Q: The target is a Roadblock/LAMTOR2 domain-containing protein from a Nitrosopumilales archaeon, with this sequence: MNMDPRVRFVGVLAKDAKLIEGGMRKEVSPLLPADKDDLFYLRIISHLKELKDLASTLGDLGYGFIKMAKISFVYLSLKDSRTLLVSMEPDVDPSFIIPTIRNYMVE

The starting design is an 88-residue minibinder: SFSSLEILKTPEGAKAIYNLLNLYVYAEEVGLSKEIKKLLKELDKEFKKKWEEAKKAKSEEELRRKGKELIEIVEKYYEKIKEEAKKQ

In silico complex, binder last:
């Protein structure tokens, strides 16, 4: 597929925030240095743990969406404390990403 | 058998999902005409059928072959949507 991809990264994070899968990343320079990537993943996993602690009151987490000036993220909990992370250009509408993820990744 | 997560762990499964997500974004950007929406519905049916076949694979080798088929399905519909977009 020879289009300019708007989705930048698809990958699965383990419980310890390490990338389990090779992932698929747009072939451009990353926005963060490699050591900053690790810290960012840890912060996402910590945030998800806080939401899971509230699940008995608020229900299970569906998905999260974070829009930043230079990048947006979609994330959701998978079974076994894993996290699916998708990053994309900031003006991408997540409404076409979330249903696709749910169709194939929810088990 | 394999879970959806196990498909994503393969290079082909990861590429298939990455390409699928990008195809949906592309389709929105070129415009969701009636014809393009129909193509996306056909894509969904074909991709989902193959995804379920991949979950039923009996070996990693079969799983990887099903992943390649998933990539081919996305490429097929990308070309169809691209050609349709030129008419608009």
């Amino acid at each position: 597929m020879n289009m300019d991809p708007r989705v930048r990264f698809v990958g699965v994070l383990a419980k310890d925030a390490k990338l389990i899968e090779g992932g698929m990343r747009k072939e451009v320079s990353p926005l963060l240095p490699a050591d900053k990537d690790d810290l960012f993943y840890l912060r996402i996993i910590s945030h998800l743990k806080e939401l899971k602690d509230l699940a008995s009151t608020l229900g299970d987490l569906g998905y999260g969406f974070i829009k930043m000036a230079k990048i947006s993220f979609v994330y959701l909990s998978l079974k076994d404390s894993r996290t699916l992370l998708v990053s994309m250009e900031p003006d991408v509408d997540p409404s076409f990403i979330i249903p696709t993820i749910r169709n194939y990744m929810v088990e | 058998s394999f879970s959806s997560l196990e498909i994503l762990k393969t290079p082909e499964g990861a590429k298939a999902i990455y390409n699928l997500l990008n195809l949906y974004v592309y389709a929105e950007e070129v415009g969701l005409s009636k014809e393009i929406k129909k193509l996306l519905k056909e894509l969904d049916k074909e991709f989902k059928k193959k995804w379920e076949e991949a979950k039923k694979a009996k070996s990693e080798e079969e799983l990887r072959r099903k992943g390649k088929e998933l990539i081919e399905i996305v490429e097929k519909y990308y070309e169809k949507i691209k050609e349709e977009a030129k008419k608009q």

Where do the two meet?

A: All structures and outcomes here are computed predictions, not measurements. Binder helix 2 lies across a largely hydrophobic site, setting L21 against target V86, I97 and T100, while binder Y18 and N22 hydrogen-bond to the backbone of the target's N-terminal loop. Helix 1 reaches target V12, E21, R82 and M105, and helix 3 covers target Y104.

Q: Does the binder edit N19Y leave binding unchanged?

A: Yes, predicted binding is about the same. Tyrosine rests against target M1, as asparagine does, so the ring finds no new partner at this helix 2 position. The starting design remains the reference, meaning the best design so far, on which each variant is built.

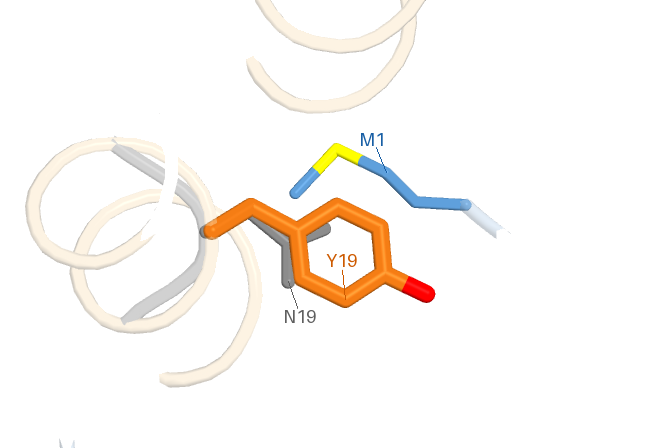
N19Y beside target M1, with the old side chain gray, the new one orange and target residues blue, as in every close-up. These views use one predicted model apiece and draw its polar contacts as dashes; the text counts only contacts that most of the models share.

Q: Would a variant with K9R and L20F be preferred over the reference?

A: No, the reference is predicted to bind better. In helix 1, arginine turns a packing contact with target E21 into a salt bridge, but sits near the positive charge of target R82. In helix 2, phenylalanine meets target T100 and Y104, just as leucine does. Repulsion or added bulk could be responsible, and the pair cannot separate them.

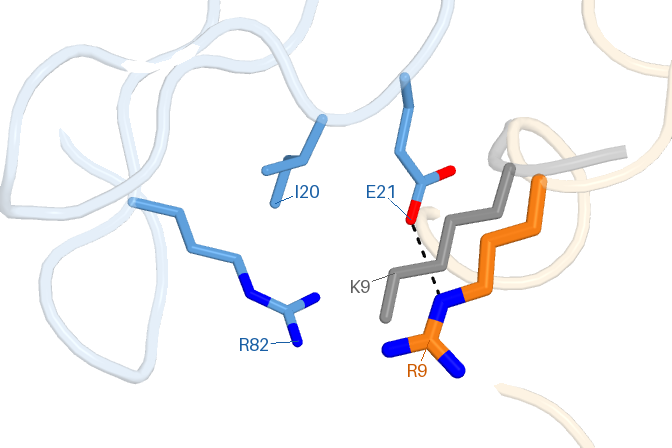
K9R with target I20, E21 and R82.

Q: What do Y18M and K82E do to binding?

A: They weaken predicted binding. Methionine still touches target V7 and V10, but gives up tyrosine's hydrogen bond to the V7 backbone and its packing against target P5, M24 and R25. Binder position 82, in helix 4, has no lasting target contact either way, so the missing tyrosine is the likelier cause.

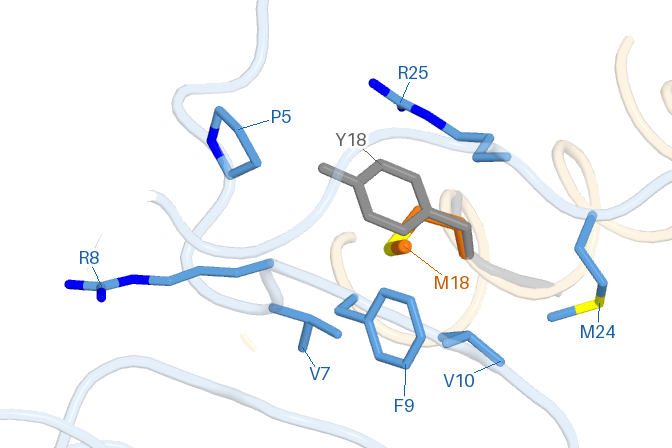
Y18M among target P5, V7, R8, F9, V10, M24 and R25.

Q: Do L21V and E75A leave binding unchanged?

A: No, modelled binding goes down. The shorter valine keeps target I97 and picks up I101, but no longer reaches V86 or T100. In helix 4, alanine loses glutamate's hydrogen bond to the backbone of target M1. Either loss could matter.

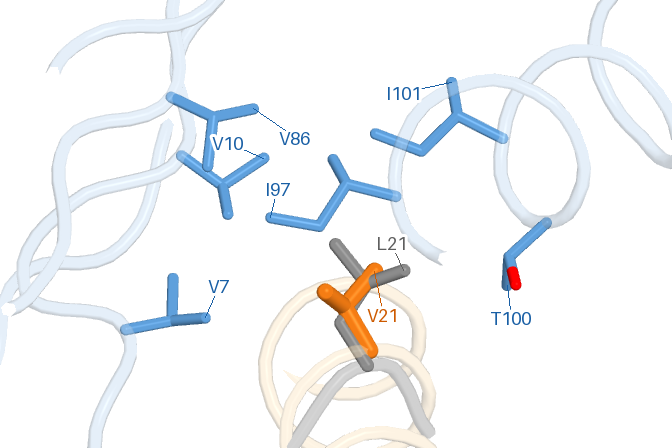
L21V with target V86, I97, T100 and I101.

Q: Would the L5A variant be preferred for engaging the target?

A: Yes, it is expected to bind better and becomes the reference. Alanine in helix 1 keeps contact with target R82 and lets go of V12. Elsewhere, binder A14 and I17 now touch target G23 and M105, respectively, and binder D44 hydrogen-bonds to target N103. A smaller side chain may let the neighboring helices settle more closely.

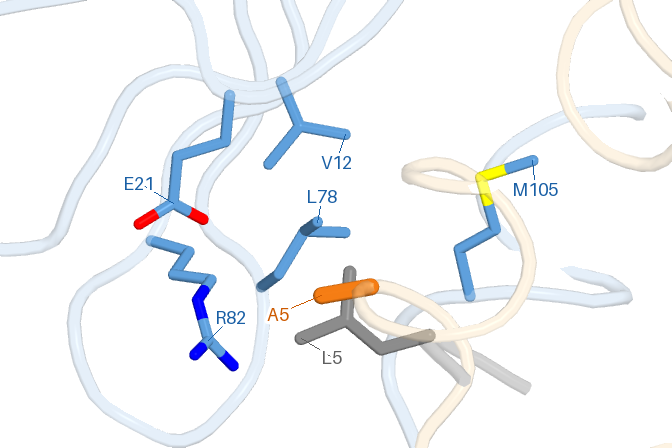
L5A with target V12, E21, L78, R82 and M105.

Q: What happens to binding with K9S and P11A?

A: It strengthens in the prediction, and both edits carry forward. Lysine lies against target E21 but close to the like charge of target R82, whereas serine hydrogen-bonds to that arginine. The backbone of binder A5 now bonds to it too. Position 11, in helix 2, makes no consistent contact before or after. Trading repulsion for a hydrogen bond plausibly helps, though neither edit is tested alone.

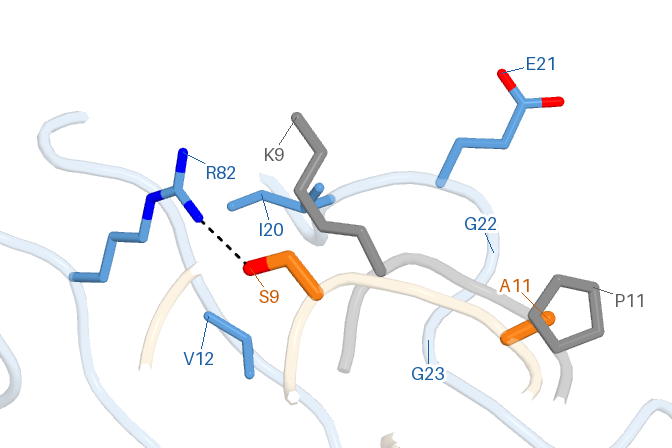
K9S and P11A near target V12, I20, E21, G22, G23 and R82.

Q: Is binding unchanged by N22M and F47I?

A: No, predicted binding falls sharply. In the reference, binder N22 hydrogen-bonds to the backbone of target R6 and V7, and F47 in helix 3 leans on target Y104. The variant cannot be placed reliably, so its contacts are unknown. Methionine lacks the amide and isoleucine the aromatic ring, and either absence may contribute.

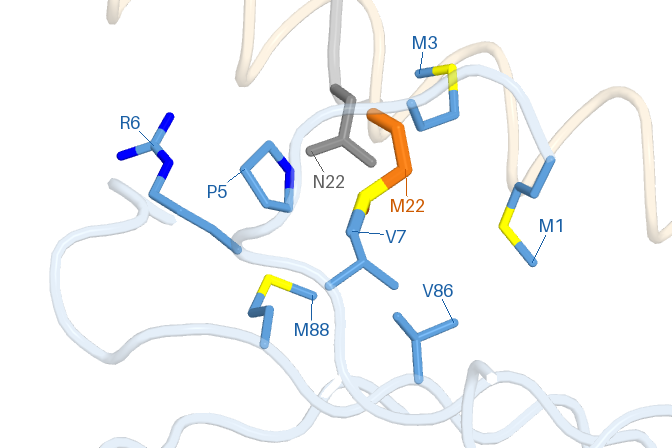
N22M with target M1, M3, P5, R6 and V7.

Q: Would A11Y with Y18S be preferred over the reference?

A: No, the reference has better computed binding. Tyrosine at binder position 18 spans target P5, V7, R8, V10 and R25, while serine retains only V10 and loses the backbone hydrogen bond. The new tyrosine at position 11 merely grazes target G22 and E27. As with Y18M, removing the ring seems costly, although A11Y may share the blame.

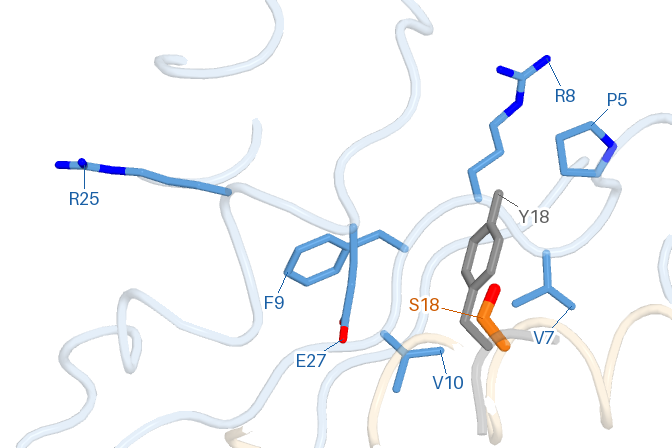
Y18S with target P5, V7, R8, V10 and R25.

Q: What do Y18W and L21F do to binding?

A: They greatly weaken predicted binding. Tryptophan adds target M24 and K26 to tyrosine's contacts but lacks its bond to the V7 backbone. Phenylalanine keeps target V86 and exchanges F96 and T100 for V7, I97 and I101. Binder helix 1 also loses hydrogen bonds to target Y104 and R82, suggesting that the larger rings together disturb the overall fit.

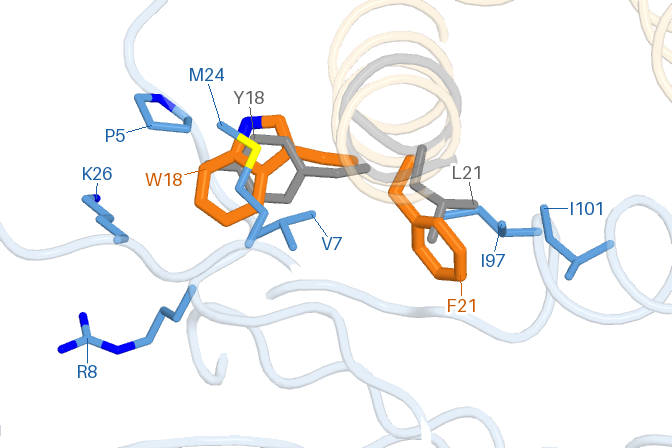
Y18W and L21F among target P5, V7, R8, M24, K26, I97 and I101.

Q: Does N22Q leave binding unchanged?

A: No, modelled binding drops a long way. Glutamine still bonds to the backbone of target R6 and V7 and adds a bond to D4, while its packing shifts from target P5 and V7 to M3, P5 and R6. These contacts do not explain so large a loss. Perhaps the longer side chain fits the loop less comfortably.

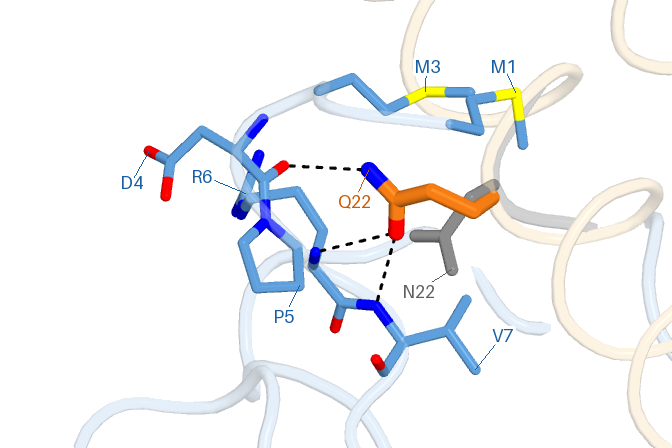
N22Q beside target M1, M3, D4, P5, R6 and V7.

Q: Would a variant carrying L20D and F47M be preferred?

A: No, the reference is predicted to bind far better. Binder L20 and F47 both rest on target Y104 in the reference, while the variant has no dependable bound arrangement. Burying a charged aspartate beside that ring would probably be costly, but the loss of phenylalanine may matter as well.

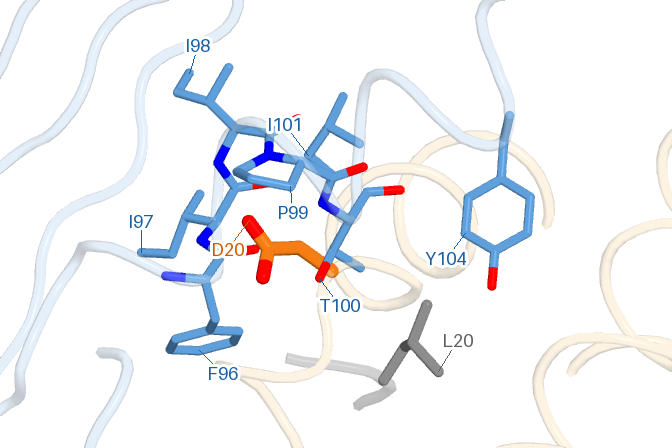
L20D, laid onto the earlier design's pose, with target F96, I97, T100, I101 and Y104.

Q: What does K48F do to binding?

A: It weakens predicted binding. This helix 3 lysine both lies along target Y104 and hydrogen-bonds to target N103. Phenylalanine preserves only the packing, and binder D44 loses its own bond to N103. The position appears to suit a side chain with a polar tip.

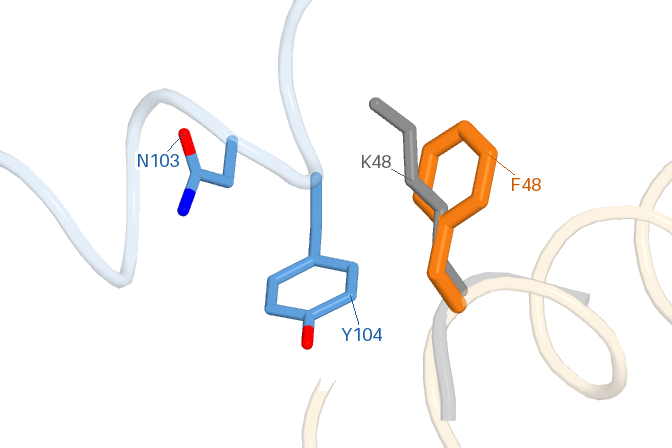
K48F with target N103 and Y104.

Q: Does V74I leave binding as it is?

A: Yes, computed binding is essentially unchanged, and the reference keeps valine. In helix 4, valine sits against target M1, which isoleucine only brushes. The extra carbon seems to offer nothing at this end of the target chain.

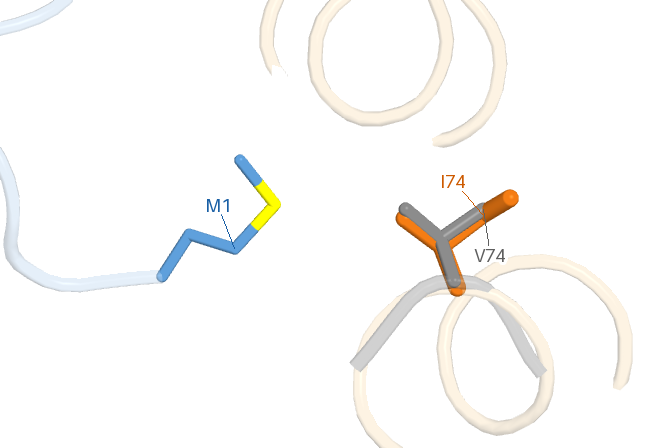
V74I beside target M1.

Q: Would K15R with I17F be preferred over the reference?

A: Yes, this variant is predicted to bind better and becomes the reference. Both edits are in helix 2. Arginine reaches target M24, where lysine has no persistent contact. Phenylalanine keeps target I101, gives up V10 and adds Y104 and M105, a hydrophobic patch that should suit a ring. Either edit, or both, may supply the gain.

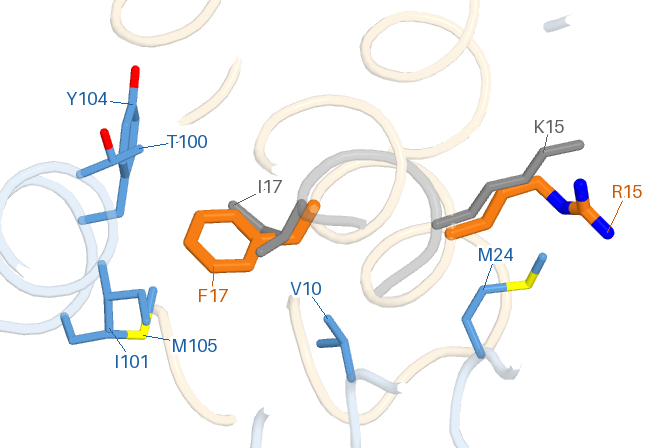
I17F and K15R with target V10, M24, T100, I101, Y104 and M105.

Q: What does N19S do to binding?

A: Nothing notable; predicted binding holds steady, and the edit is not kept. Asparagine's contact with target M1 becomes marginal with serine. Taken with N19Y, this suggests that side-chain size matters little here.

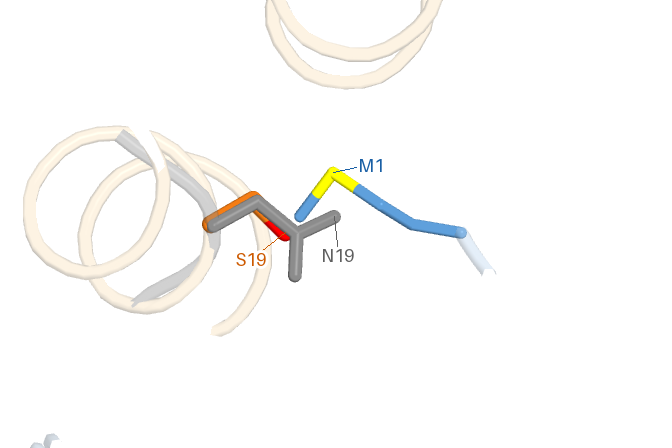
N19S beside target M1.

Q: Do S4A and N22Q leave binding unchanged?

A: No, binding is predicted to go down. In helix 1, alanine touches target M105 and keeps a backbone bond to target E107, but loses serine's side-chain bonds to E107 and the Y104 backbone. Glutamine again preserves the bonds to the target R6 and V7 backbone. Its earlier result makes it a suspect, but the reference has since changed, so the effect of S4A cannot be separated out.

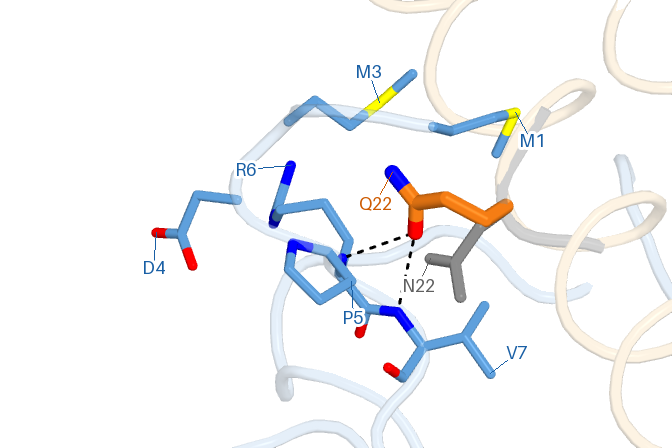
N22Q with target M1, M3, D4, P5, R6 and V7.

Q: Which design is best overall?

A: The one carrying L5A, K9S, P11A, K15R and I17F. It is predicted to bind far better than the start, with a confidently modelled interface. Its sequence is: SFSSAEILSTAEGARAFYNLLNLYVYAEEVGLSKEIKKLLKELDKEFKKKWEEAKKAKSEEELRRKGKELIEIVEKYYEKIKEEAKKQ

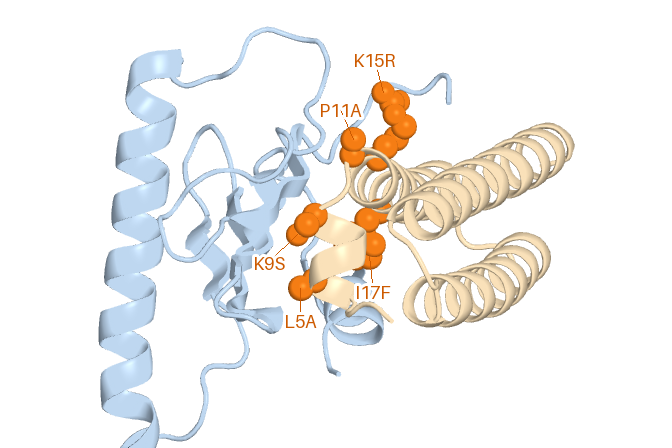
The whole final complex, with the target pale blue, the binder pale orange and side chains that differ from the start as orange spheres.

Q: What does this target want from a binder?

A: The predictions favor a helix 2 that hydrogen-bonds to the backbone of the target's N-terminal loop through tyrosine at binder position 18 and asparagine at 22. Beside them, they favor leucine at 21 against target V86, T100 and I101, and hydrophobic side chains around target Y104, supplied by binder F17, L20, F47 and the untested W51. Around that core, the preferred design has a small residue at 5, serine at 9 facing target R82, arginine at 15 on target M24, and lysine at 48 bonding to target N103. Binder positions 19 and 74 tolerate the substitutions tried.

The predictions disfavor lengthening binder N22 or replacing K48 with phenylalanine. With less certainty, because the edits come in pairs, they also argue against replacing binder Y18, shrinking or enlarging L21, putting aspartate or phenylalanine at 20, and placing a positive charge beside target R82.